The target is a DUF6508 domain-containing protein from Nitriliruptor.

Target sequence: MSETIAGNTGYLGYTGGWAPVCALIEPLERDEPDAIQRLLREAHRSGLVTSFDWPTWMTGRGRELSGHPEQIAGATLEECRRLLVAHVRRDRFVTGHLRAMIDGGEVPTILRRAAELTGNA

Starting nanobody, numbered sequentially like the target: QVQLVESGGGSAQPGGSLRLSCAVSGSIFGLLAMGWFRQAPGKQRELVARIEVAFGTTNYADSVKGRFTISRDNGWNTVYLQSNSLKPEDSAVYYCNVKGESEDDWDEYNYWGQGTQVTVSS

All structures and outcomes here are computed predictions, unconfirmed by experiment.

The first mutant changes the nanobody's phenylalanine 29 to proline and lysine 99 to proline. The modelled interaction gets much weaker, with no reliable binding pose. Phe29 had rested against the target's Phe52 and Asp53, and Lys99 against its Phe93. Prolines may sacrifice this packing and distort the loops.

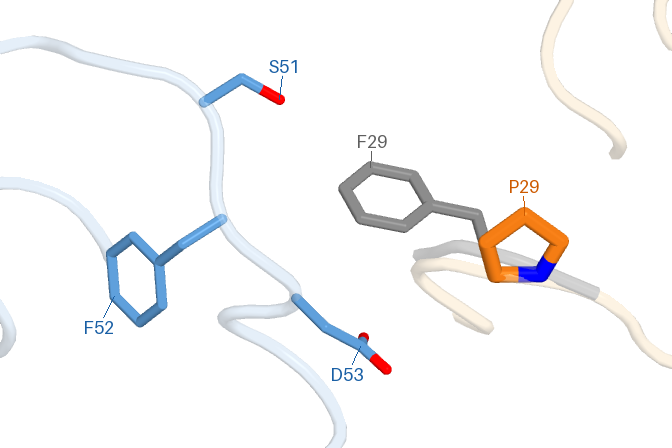
Phenylalanine 29 to proline, overlaid on the earlier pose near target Phe52 and Asp53, with the old side chain gray, the new orange and target residues blue. In every panel, a dashed line is a polar contact in that particular model; the text goes by what most predictions agree on, which may be fewer bonds.

Changing leucine 32 to methionine and glutamate 101 to proline also weakens the predicted interaction sharply, leaving the pose uncertain. Leu32 in CDR1 had touched the target's Trp54 and Phe93. Glu101 in CDR3 had hydrogen-bonded to that tryptophan and formed a salt bridge with target Arg89, links that proline's side chain cannot make.

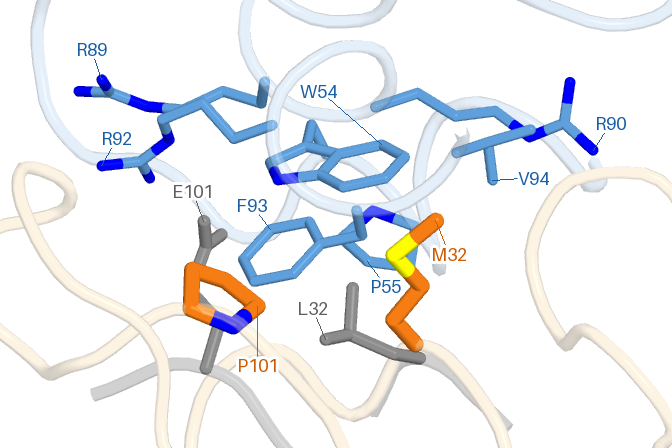
Leucine 32 to methionine and glutamate 101 to proline, near target Trp54, Arg89 and Phe93.

With arginine 50 to tryptophan and alanine 54 to phenylalanine, the modelled interaction is far weaker and no convincing pose emerges. The nanobody's Arg50 only grazed the target, but its Ala54 nestled against target Trp54, Pro55 and Met58, where a ring may not fit.

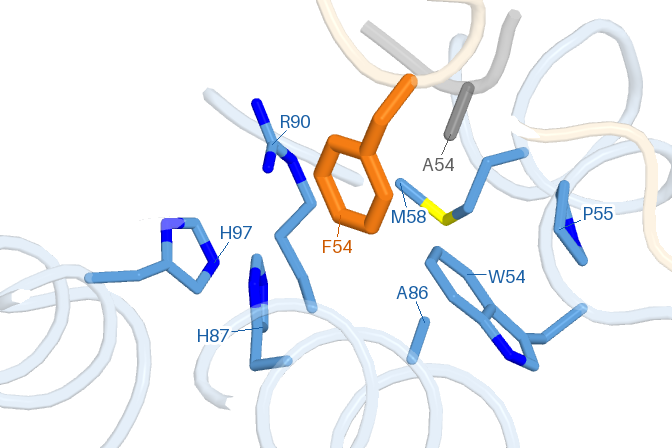
Alanine 54 to phenylalanine, near target Trp54, Pro55 and Met58.

The next mutant combines leucine 32 to methionine, alanine 54 to proline, threonine 57 to isoleucine and glutamate 101 to arginine. Predicted binding weakens greatly. Without a dependable pose the cause is unclear, though arginine would put a positive charge where Glu101 had paired with the target's Arg89.

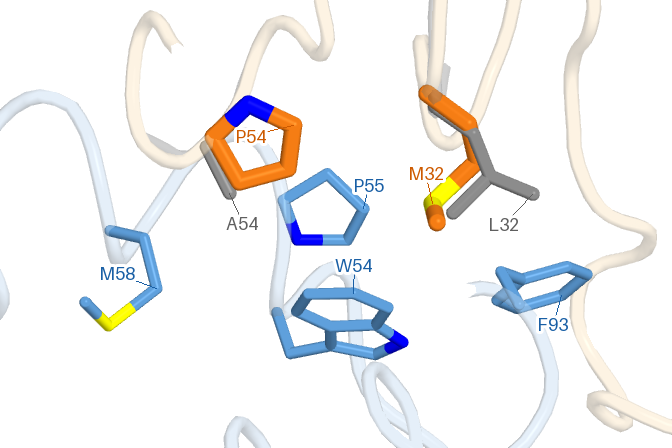
Alanine 54 to proline and leucine 32 to methionine, near target Trp54, Met58 and Phe93.

Leucine 31 to arginine, arginine 50 to lysine, alanine 54 to proline and phenylalanine 55 to leucine together make the modelled interaction much weaker, again without a settled pose. The first two positions were peripheral. In CDR2, however, Ala54 had a backbone hydrogen bond to target Arg63, and Phe55 lay against target Met58, His87 and Arg90, a surface that leucine may cover less well.

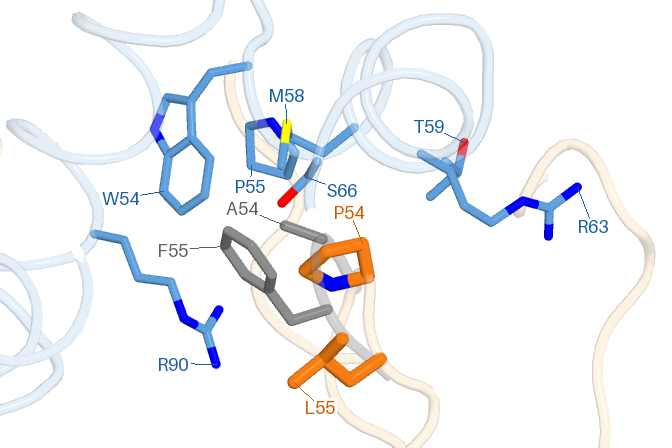
Alanine 54 to proline and phenylalanine 55 to leucine, near target Met58, Arg63 and Arg90.

Another mutant carries phenylalanine 29 to isoleucine, glycine 30 to aspartate, leucine 31 to valine and glycine 56 to proline. The computed interaction is far weaker. Pro56 gains contact with target Arg63, but Ile29 loses the packing on target Phe52 and Asp53, and CDR3 lets go of target Thr50 and Ser51. Asp30 keeps glycine's backbone hydrogen bond to target Asp53 while bringing two negative charges together, which is probably unfavorable.

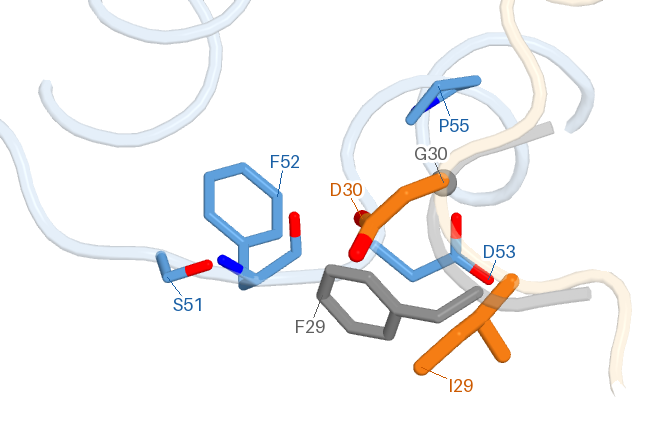
Glycine 30 to aspartate and phenylalanine 29 to isoleucine, near target Phe52 and Asp53.

When isoleucine 28 changes to leucine, leucine 31 to isoleucine, lysine 99 to methionine and glutamate 108 to isoleucine, the modelled interaction gets stronger. This becomes the working design. The contacts shift too little to explain the gain: Leu28 and Ile31 merely brush the target, and Ile108 makes no lasting contact. Met99 meets target Phe93 as lysine did, and an uncharged chain may suit that ring better.

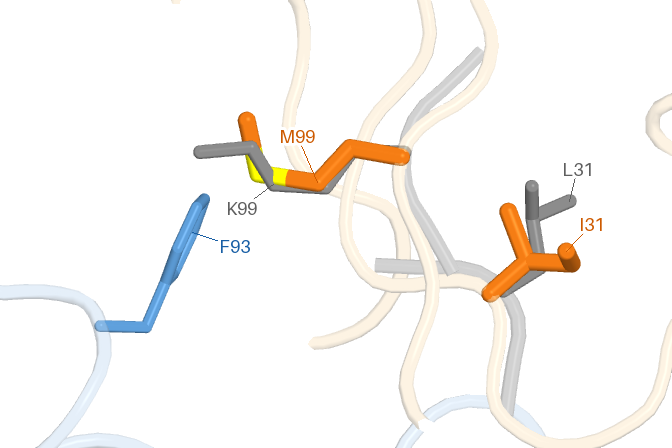
Leucine 31 to isoleucine and lysine 99 to methionine, with target Phe93.

On this background, glycine 30 to aspartate and glycine 56 to alanine leave the predicted interaction much weaker and the pose unresolved. The nanobody's Gly56 had no stable contact, whereas its Gly30 bonded to target Asp53, so charge repulsion is again a plausible cause.

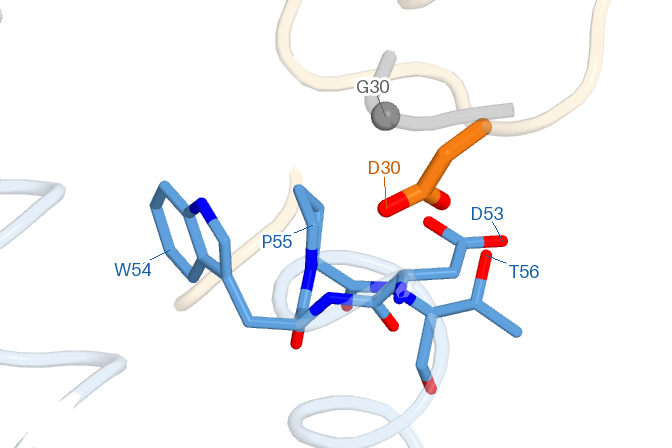
Glycine 30 to aspartate, overlaid on the earlier pose near target Asp53.

Next come phenylalanine 29 to leucine, glutamate 52 to lysine, valine 53 to isoleucine and phenylalanine 55 to isoleucine. Modelled binding weakens severely, and the nanobody cannot be placed with confidence. Its Glu52 had formed a salt bridge with target Arg90, which lysine would be expected to repel. Two aromatic rings also disappear, and the nanobody's contact with target Pro55 through Val53 may be disturbed.

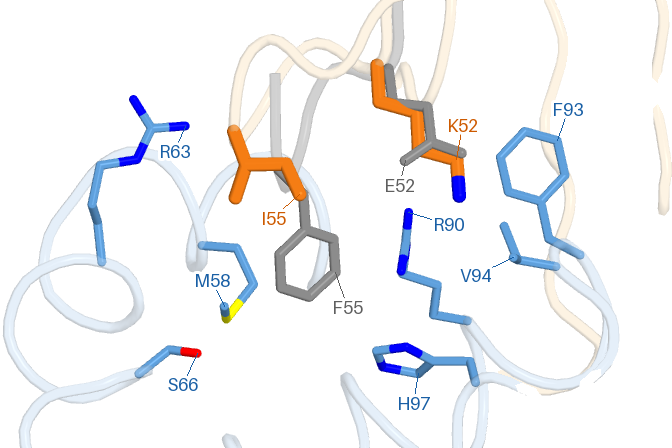
Phenylalanine 55 to isoleucine and glutamate 52 to lysine, overlaid on the earlier pose near target Met58 and Arg90.

A mutant with glutamate 52 to methionine and tryptophan 106 to glutamate has a far weaker predicted interaction and no trustworthy pose. Methionine cannot keep the salt bridge to target Arg90, and glutamate lacks the ring that lay against target Thr50, Ser51 and Arg89.

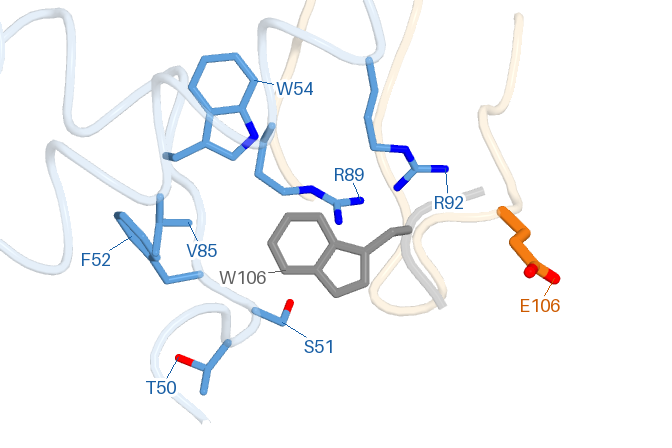
Tryptophan 106 to glutamate, overlaid on the earlier pose near target Thr50, Ser51 and Arg89.

Glycine 100 to lysine and tryptophan 106 to glycine strengthen the modelled interaction, and both join the working design. Lys100 makes no persistent contact. The tryptophan's packing goes, as does a hydrogen bond from the nanobody's Glu103 to target Ser51, but Gly106 bonds through its backbone to target Arg92. That arginine also gains a salt bridge with Glu101 and packing from Ile108, suggesting that a more flexible CDR3 settles around it. The tryptophan is evidently dispensable here, which points suspicion at Glu52's loss in the previous mutant.

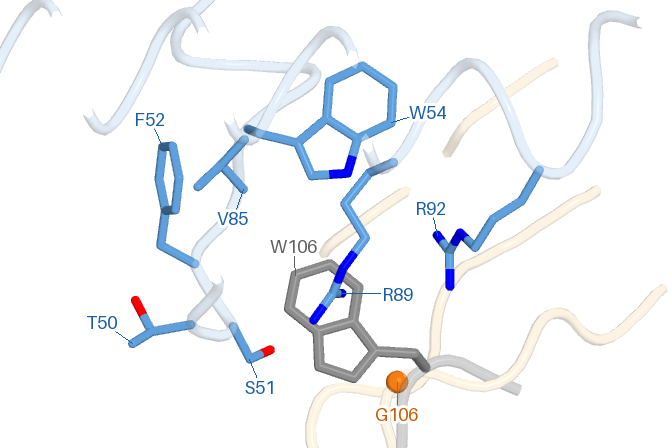
Tryptophan 106 to glycine, near target Ser51, Arg89 and Arg92.

With alanine 33 to leucine and isoleucine 108 to glutamate, the predicted interaction grows stronger, and the working design takes both. Leu33 reaches target Phe93, which alanine did not. The restored Glu108 gives up isoleucine's contact with that ring but forms a salt bridge with target Arg92. Either the hydrophobic contact or the charge pair could account for the gain.

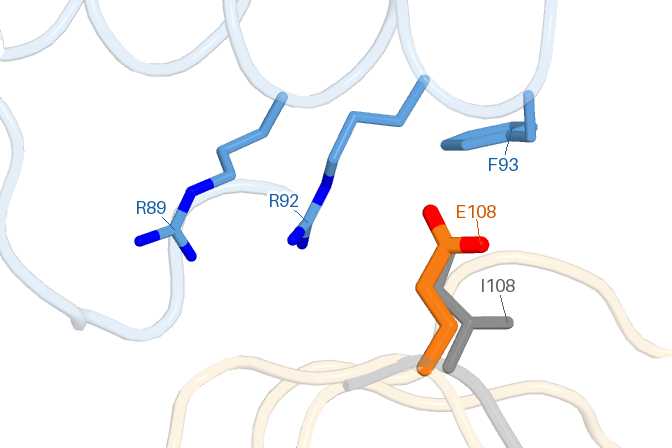
Isoleucine 108 to glutamate, near target Arg92 and Phe93.

Substituting phenylalanine 29 to tryptophan and phenylalanine 55 to alanine makes the computed interaction much weaker, with no credible pose. Tryptophan may be too bulky beside target Phe52 and Asp53, while alanine is probably too short to span target Met58 and Arg90.

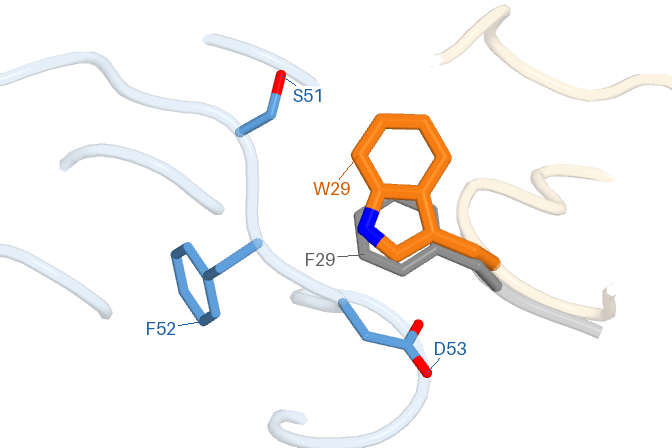
Phenylalanine 29 to tryptophan, overlaid on the earlier pose near target Phe52 and Asp53.

After leucine 28 to lysine and glutamate 101 to tryptophan, the modelled interaction is far weaker. Position 28 still only skims target Asp53. Trp101 lies against target Ser51, Trp54 and Arg89, but loses the hydrogen bond to Trp54 and the salt bridges to Arg89 and Arg92. Its packing, even with a new bridge from the nanobody's Asp107 to target Arg92, apparently cannot replace them.

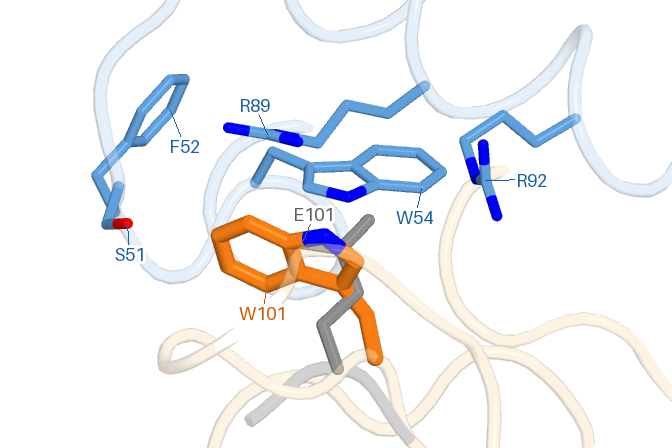
Glutamate 101 to tryptophan, near target Trp54, Arg89 and Arg92.

Phenylalanine 29 to asparagine, leucine 32 to phenylalanine, alanine 54 to tyrosine and glutamate 101 to glutamine greatly weaken predicted binding and leave no clear pose. All four positions had contacted the target. The new rings may crowd its Trp54, asparagine offers little hydrophobic surface, and glutamine lacks the charge for salt bridges.

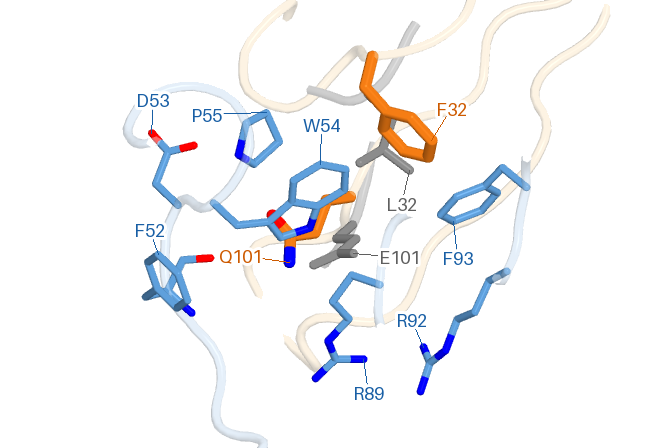
Glutamate 101 to glutamine and leucine 32 to phenylalanine, near target Trp54, Arg89 and Phe93.

For glycine 30 to arginine with glutamate 52 to asparagine, the modelled interaction is much weaker and the pose doubtful. Arginine might complement target Asp53, but there may be little room for any side chain at position 30. Asparagine also forfeits the salt bridge to target Arg90.

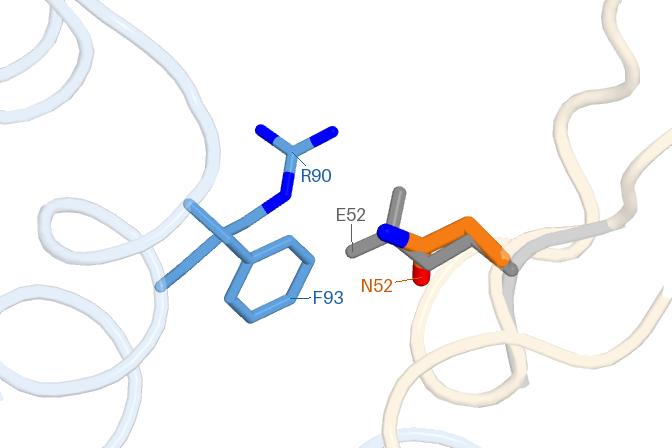
Glutamate 52 to asparagine, overlaid on the earlier pose near target Arg90 and Phe93.

The best design overall, with a confidently modelled interface and a far stronger predicted interaction than the start, carries Leu28, Ile31, Leu33, Met99, Lys100 and Gly106.

Final sequence: QVQLVESGGGSAQPGGSLRLSCAVSGSLFGILLMGWFRQAPGKQRELVARIEVAFGTTNYADSVKGRFTISRDNGWNTVYLQSNSLKPEDSAVYYCNVMKESEDDGDEYNYWGQGTQVTVSS

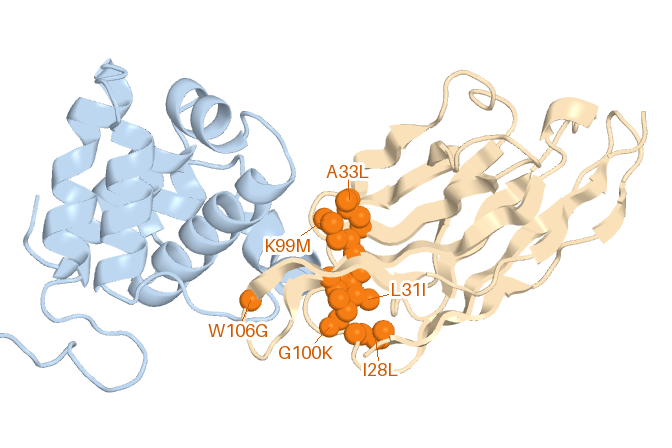
The final complex, with the target pale blue, the nanobody pale orange and side chains that differ from the start as orange spheres.

Although no substitution is tested alone, the predictions favor acidic side chains facing the target's helical arginines: nanobody Glu52 for Arg90, Glu101 for Arg89 and Arg92, and Glu108 for Arg92, with a flexible Gly106 nearby. They favor aliphatic nanobody residues (Leu32, Leu33 and Met99) around target Phe93. The nanobody's Phe29 suits target Phe52 and Asp53, and its Phe55 suits target Met58 and Arg90. Small residues appear best at nanobody Gly30, beside target Asp53, and at nanobody Ala54, against target Trp54, Pro55 and Met58. The predictions argue against neutralizing or reversing the charges at nanobody positions 52 and 101, placing an acid beside target Asp53, replacing either phenylalanine, or putting prolines or bulky rings into close contacts.